# Reading an antibody interface with a NifU domain

The starting design is an antibody Fv set against a helical surface of a bacterial NIF system FeS cluster assembly NifU C-terminal domain-containing protein.

Target sequence: MEEQSEQVQEVLSKLRPFLLRDGGDVELVDVEDGIVRLRLMGACGNCPSSTITLKAGIERALMAEVPGVTEIEQVF

Starting design: VH: QITLKESGPTLVKPTQTLTLTCTFSGFSLSSIVILLSWIRQPPGKALEWLALIVQRDTKRNNPSLKSRLTVTKDTSKNQVVLTMTNMDPVDTATYYCARMDVSIAFDYWGQGTLVTVSS VL: DIQMTQSPSSLSTSVGDRVTITCRASQGIDSSLAWYQQKPGKAPKLLIYEASNLQSGVASRFSGSGSGTDFTFTISSLQPEDVATYFCQQDYIIPYTFGQGTKLEIK

Modelled complex:
């Protein structure tokens, strides 16, 4: 089963309300070998001071919630 | 008004199982951005993260201890329970329950409870 | 696992002095580093998160900087109530790990 990719999408969908509130969004690019590739958009992708904090928050939520995730990679 | 409090035995004999309860208030574990952890500190030593309790029914344990740790939650009682098997004197420590906001860090901690493991 | 090494292990200085404590990670952790204050018999108190962000309700004399592997914690003007042990913690990857602490005293 591709349960890991489904779990990642579920976590991201739960995070989106918090991201949209801050003027940002996130897109899943793919999940491969425990590496989750994400594209941060809007203020999340362009705001220097809030981007680092928001990206780290997304990463912590994913690593905590989804077994087998070992790395989060931002794609531009 | 966010509080966490650890409760359970303060003295345990070697080989016994430790059960600690964290009772919390002022927040919910139903939010994806709020995590709860067990963290311990041996006397005079560094803090050691033990386990992370997440919204899903999946738990994340420190790999060095994962066969000894079980963490369960009861959201109806605002409680999280740590069970640690085969206690040894080296497990003597103050045990903390701590909250993490994923965008911040461990921002709220319980007062801690000292657990001594000795004959 | 990522090892966190603090320097110095202890420090004795005077009220009003500038205090600097460093923390080194064994591998890159971006800015995923927090600083805590712990007084005897008490739980840790979060001071700084994401290397440089001051936690709500924390005095402005506390600050942090750095990224990658080298991080610095600063008290701009030491106060008597700042006597405590200070330690860093990485929250970049599980398992989360803590520095061994720096005991700060007033001479």
């Amino acid at each position: 089963m591709e349960e890991q990719s489904e779990q990642v999408q579920e976590v991201l969908s739960k995070l989106r309300p918090f991201l949209l509130r801050d003027g940002g969004d996130v897109e899943l690019v793919d999940v491969e070998d425990g590496i989750v590739r994400l594209r941060l958009m809007g203020a999340c992708g362009n705001c220097p001071s809030s981007t680092i904090t928001l990206k780290a928050g997304i990463e912590r939520a994913l690593m905590a919630e989804v077994p087998g995730v070992t790395e989060i990679e931002q794609v531009f | 008004q966010i509080t966490l409090k650890e409760s359970g035995p303060t003295l345990v004999k070697p080989t016994q199982t430790l059960t600690l309860t964290c009772t919390f208030s002022g927040f919910s574990l139903s939010s994806i951005v709020i995590l709860l952890s067990w963290i311990r500190q041996p006397p005079g030593k560094a803090l050691e993260w033990l386990a992370l309790i997440v919204q899903r029914d999946t738990k994340r344990n420190n790999p060095s201890l994962k066969s000894r740790l079980t963490v369960t939650k009861d959201t109806s009682k605002n409680q999280v329970v740590l069970t640690m098997t085969n206690m040894d004197p080296v497990d003597t420590a103050t045990y903390y329950c701590a909250r993490m906001d994923v965008s911040i860090a461990f921002d709220y901690w319980g007062q801690g409870t000292l657990v001594t493991v000795s004959s | 696992d990522i090892q966190m090494t603090q320097s110095p292990s202890s420090l004795s200085t005077s009220v009003g002095d500038r205090v600097t404590i460093t923390c080194r990670a064994s591998q890159g952790i971006d800015s995923s580093l927090a600083w805590y204050q712990q007084k005897p018999g008490k739980a840790p108190k979060l001071l700084i998160y994401e290397a440089s962000n001051l936690q709500s309700g924390v005095a402005s004399r506390f600050s942090g900087s750095g990224s990658g592997t080298d991080f610095t914690f600063t008290i701009s003007s030491l106060q008597p109530e700042d006597v405590a042990t200070y330690f860093c913690q990485q929250d970049y990857i599980i398992p989360y790990t803590f520095g061994q602490g720096t005991k700060l005293e007033i001479k």

HC and LC mark the binder's heavy and light chains, each numbered sequentially. HC I32 and V33, in CDR-H1, cover a patch around target L15 and F18, while CDR-H2 sits against target A64 and E65. HC V102, in CDR-H3, rests on target G57, R60 and A61, and LC E50 and D91 form salt bridges with that arginine.

All structures and binding changes described here are computed predictions, not experimental observations.

## Round 1: LC D30Y

What is your verdict on LC D30Y: tighter, looser, or the same binding?

Result: Looser, by prediction. The CDR-L1 aspartate only grazes target K55, and the tyrosine variant cannot be placed reliably, so contacts do not explain the loss. The starting design remains the running best.

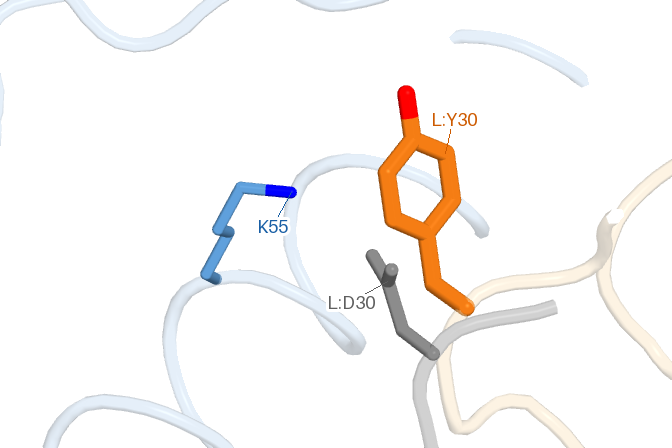
LC D30Y near target K55, with the old side chain gray, the new one orange and target residues blue. Here and below, any dashes link polar atoms that lie close in one sampled model; the text counts only contacts that most of the models share.

## Round 2: HC S103F

Is HC S103F a gain, a loss, or neutral for binding?

Result: A large predicted gain. The CDR-H3 serine skims target T53, G57 and R60, whereas phenylalanine settles against target L54 and G57. Glycine has no side chain, which probably leaves room for the ring to bury surface against the helix. Although LC I93 loses contact with target M63, this variant becomes the running best.

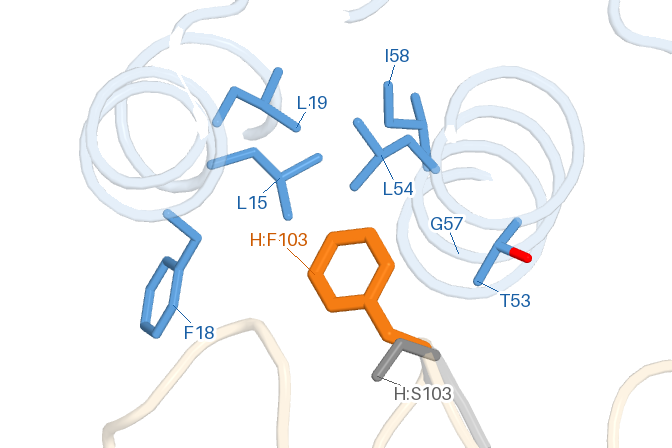
HC S103F among target L15, L19, L54, G57 and I58.

## Round 3: HC F103I/LC S32R

What does HC F103I/LC S32R do to the interaction?

Result: It greatly loosens the modelled interaction, and neither mutation is kept. No dependable structure emerges. Isoleucine may cover target L54 and G57 less well than the ring, and the new arginine replaces a serine near target R60, risking repulsion. Either could be responsible.

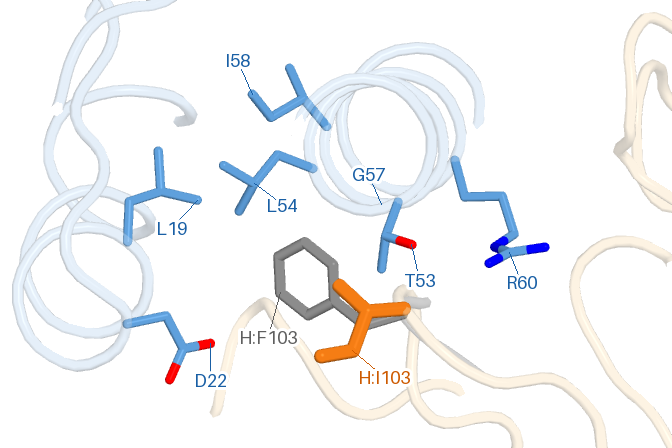
HC F103I with target L19, L54, G57 and R60.

## Round 4: HC R56L/R60H

Is the effect of HC R56L/R60H on affinity positive, negative, or null?

Result: Positive, as computed. At HC 56, leucine trades arginine's contact with target Q7 for packing on target E10 and E65, keeping a backbone hydrogen bond to the latter. HC H60 retains hydrogen bonds to the target backbone at M63 and A64, drops one at V66, and leans on target A64. Shorter side chains may fit more snugly here, but neither earns separate credit. Both enter the running best.

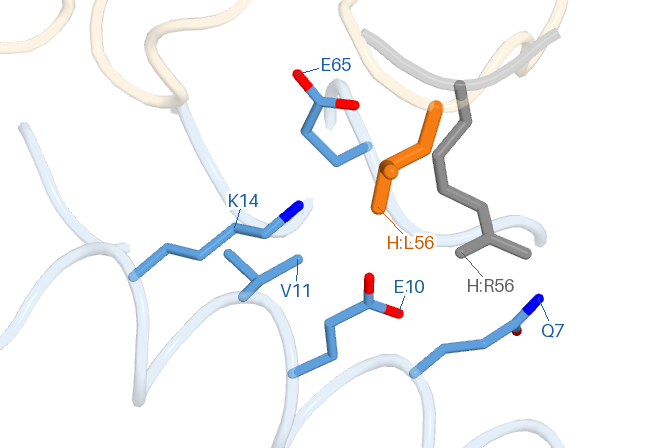
HC R56L with target Q7, E10, K14 and E65.

## Round 5: HC I104D

Consider HC I104D. Does it raise, lower, or preserve binding?

Result: It lowers predicted binding sharply, so isoleucine stays. That residue hardly reaches target R60, and aspartate makes no lasting target contact. Direct contacts explain little; a charge here may unsettle CDR-H3.

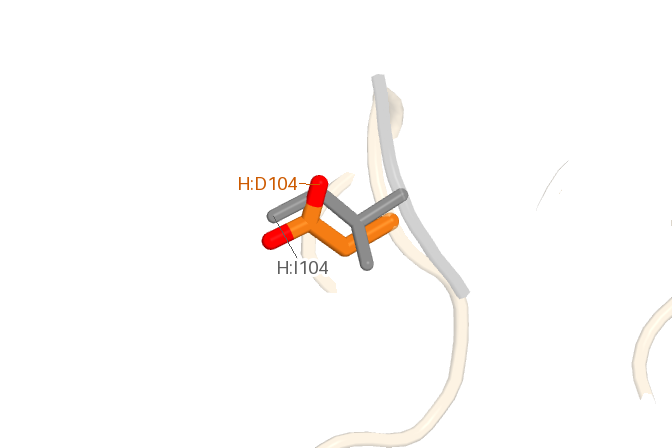
HC I104D, with no target residue close enough to draw.

## Round 6: HC L35Y/V102L

Does HC L35Y/V102L make binding tighter, looser, or the same?

Result: Much looser in the prediction, and the pair is dropped. HC Y35 still meets target A64 and adds a hydrogen bond to target E65, while HC L102 keeps valine's contacts. However, HC I32 leaves target V11 and HC L52 leaves target A64. The added bulk may shift the surrounding fit.

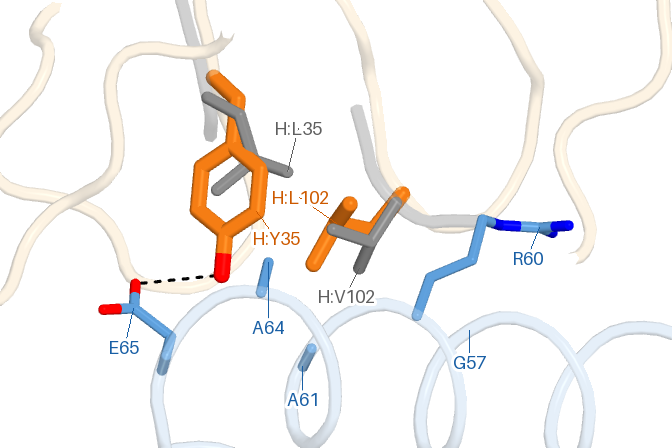
HC L35Y/V102L with target G57, R60, A61, A64 and E65.

## Round 7: HC V54T

How would you label HC V54T: gain, loss, or neutral?

Result: About neutral for predicted binding. Threonine, shaped like valine, keeps the packing on target A64 and E65 and adds a hydrogen bond to the glutamate. Losses elsewhere, including HC L52 against target A64, may offset that bond. The running best is unchanged.

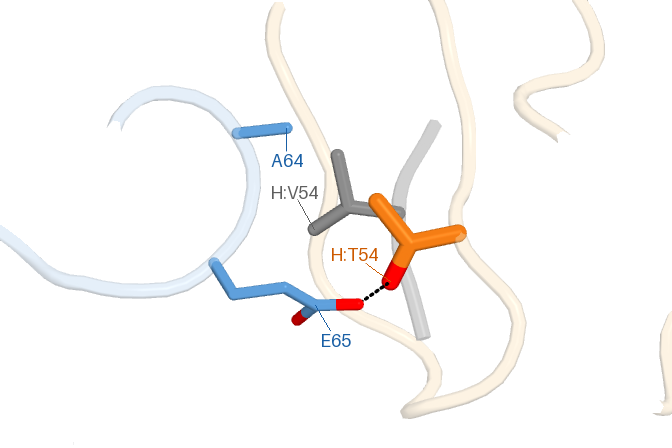
HC V54T beside target A64 and E65.

## Round 8: HC V33G/V54N

What happens to the interaction with HC V33G/V54N?

Result: It is predicted to loosen greatly, so both valines stay. HC V33 contacts target F18, and HC V54 target A64 and E65. The variant's placement is uncertain, but removing one side chain and making the other polar plausibly costs hydrophobic packing.

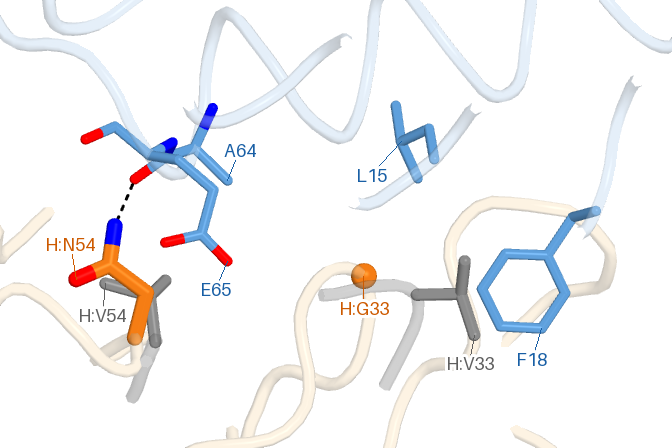
HC V33G/V54N with target L15, F18, A64 and E65.

## Round 9: HC V54L/F103L

Does HC V54L/F103L have a positive, negative, or null effect on affinity?

Result: Strongly negative, by computation, and neither mutation carries forward. There is no trustworthy structure to inspect. Leucine might crowd target A64 and E65 where valine fits, or match the surface at target G57 less well than a flat ring.

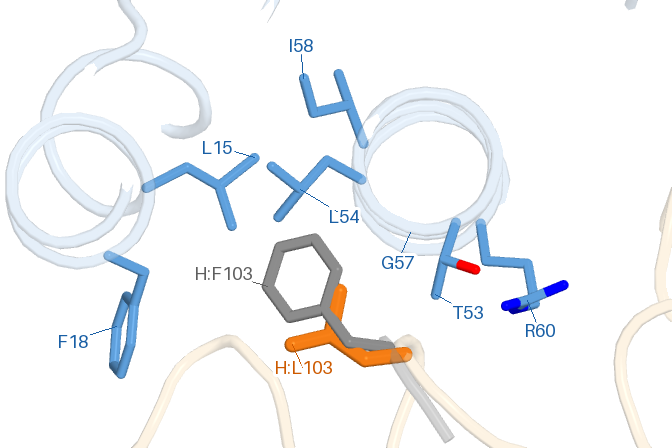
HC F103L with target L15, F18, L54 and G57.

## Round 10: LC S32T/D91R

Does LC S32T/D91R raise, lower, or preserve binding?

Result: It lowers expected binding steeply and is set aside. LC T32 loses serine's hydrogen bond to target R60, and LC R91 replaces a salt bridge to the same arginine with a nearby positive charge. Repulsion is a likely contributor, though the two effects are not separated.

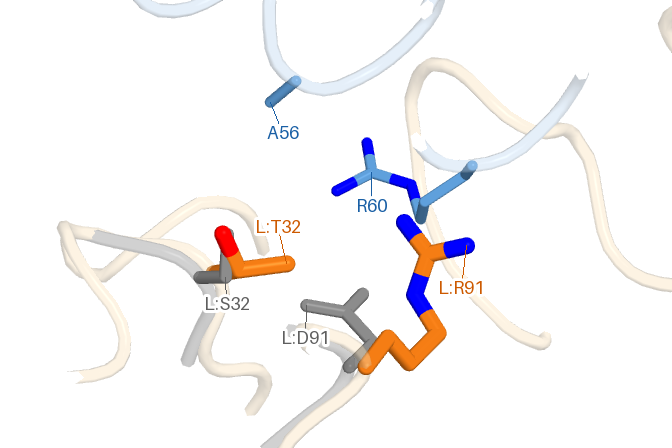
LC S32T/D91R with target A56 and R60.

## Round 11: HC V102I/I104L

Tighter, looser, or the same: what is your verdict on HC V102I/I104L?

Result: Looser, as modelled, so the running best stands. HC I102 keeps its backbone hydrogen bond to target R60 but packs only on target G57, giving up R60 and A61. HC 104 stays marginal to the interface. The reduced packing may matter, as may the lost bond from LC S32 to target R60.

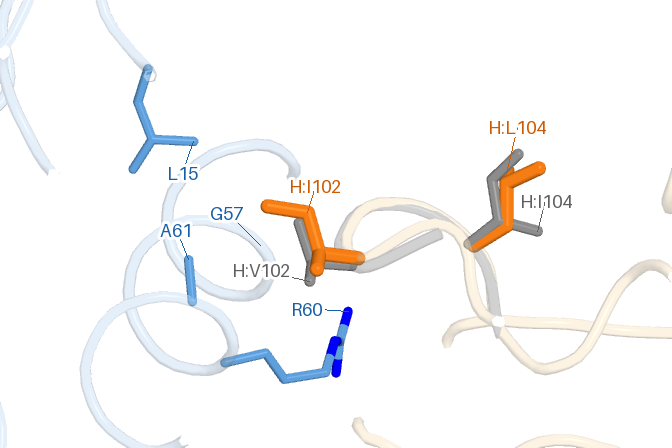
HC V102I/I104L with target L15, G57, R60 and A61.

## Round 12: HC V54N/V102E

Would you call HC V54N/V102E a gain, a loss, or neutral?

Result: A large loss of predicted binding, and the pair is discarded. The complex cannot be modelled with confidence. The valines rest partly on target A64 and A61, whose methyl groups probably offer polar replacements little in return for shedding water.

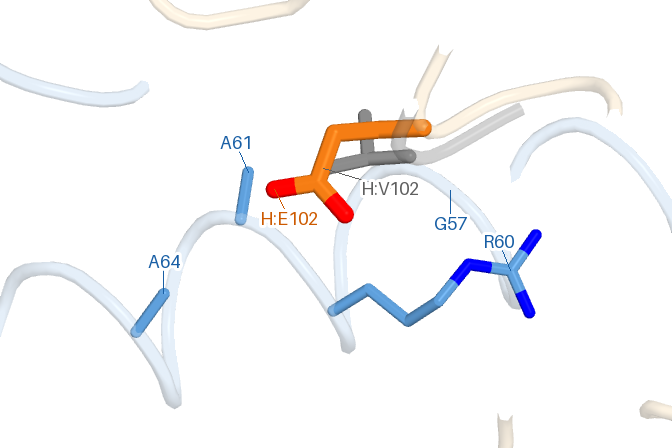
HC V102E with target G57, R60, A61 and A64.

## Round 13: HC T58N

What does HC T58N do to the interaction?

Result: Nothing notable; the predicted interaction holds. The hydrogen bond to the target backbone moves from E65 to A64, and contact with target P67 persists, suggesting that either small polar residue serves. The running best keeps threonine.

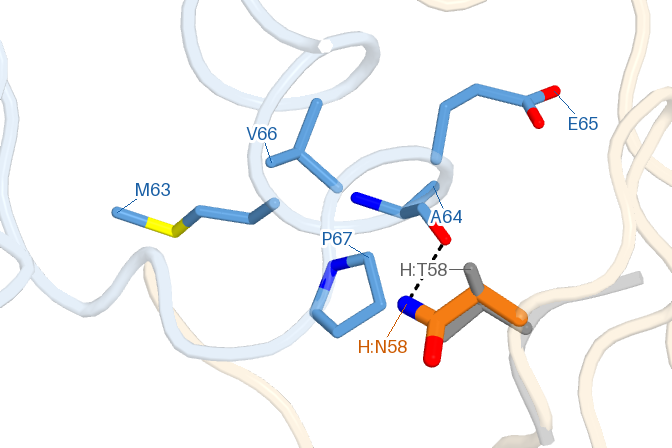
HC T58N with target A64, E65 and P67.

## Round 14: HC L56R/I104E

Is the effect of HC L56R/I104E on affinity positive, negative, or null?

Result: Negative, by prediction, and neither mutation is adopted. HC R56 forms a salt bridge with target E10, which leucine simply lies against, but HC T58 loses its contacts with target E65 and P67. HC E104, like isoleucine, only brushes target R60. Its charge may be costly, as round 5 suggests.

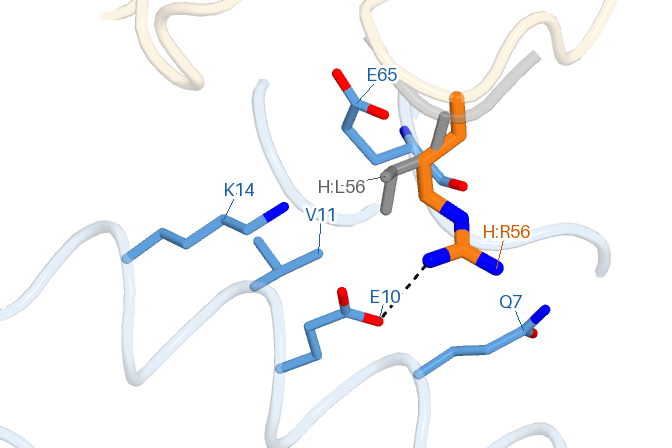
HC L56R with target Q7, E10, K14 and E65.

## Round 15: HC V54T/Q55A

Consider HC V54T/Q55A. Does it raise, lower, or preserve binding?

Result: It raises predicted binding and becomes the running best. HC T54 again adds a hydrogen bond to target E65, and HC A55 keeps glutamine's backbone bond to that residue. Since HC V54T alone is about neutral, HC Q55A appears to make the difference, at least alongside threonine. The contacts do not show why.

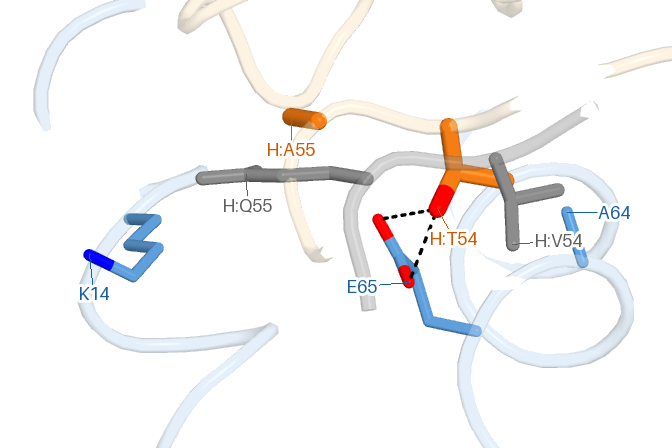
HC V54T/Q55A with target K14, A64 and E65.

## The resulting design

The best design overall carries HC V54T/Q55A/R56L/R60H/S103F. It has a confidently modelled interface and is predicted to bind far better than the start.

Final design: VH: QITLKESGPTLVKPTQTLTLTCTFSGFSLSSIVILLSWIRQPPGKALEWLALITALDTKHNNPSLKSRLTVTKDTSKNQVVLTMTNMDPVDTATYYCARMDVFIAFDYWGQGTLVTVSS VL: DIQMTQSPSSLSTSVGDRVTITCRASQGIDSSLAWYQQKPGKAPKLLIYEASNLQSGVASRFSGSGSGTDFTFTISSLQPEDVATYFCQQDYIIPYTFGQGTKLEIK

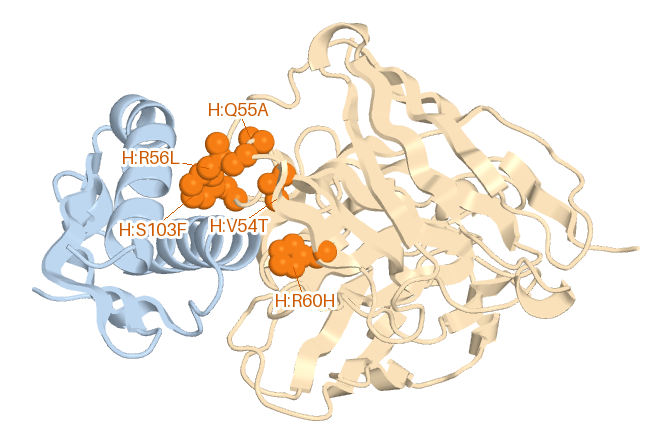
The whole final complex, with the target pale blue, the binder pale orange and side chains that differ from the start as orange spheres.

## What this target wants from a binder

The predictions most clearly favor phenylalanine at HC 103, which in the final model lies over target G57 among L15, L19, L54 and I58. Compact hydrophobic residues accompany it: HC V102 on target A61, HC L35 on target A64, and HC I32 and V33 on the target patch around L15 and F18.

Around target A64 and E65, they favor valine or threonine at HC 54, alanine at HC 55 alongside that threonine, and HC L56 together with H60. HC 58 accepts threonine or asparagine. For target R60, the favored partners are acidic LC E50 and D91, with a hydrogen bond from LC S32.

The predictions argue against aspartate at HC 104 and tyrosine at LC 30. On the evidence of paired mutations only, they also disfavor positive charge beside target R60, aliphatic substitutes for HC F103, larger residues at HC 102, and leucine or asparagine at HC 54.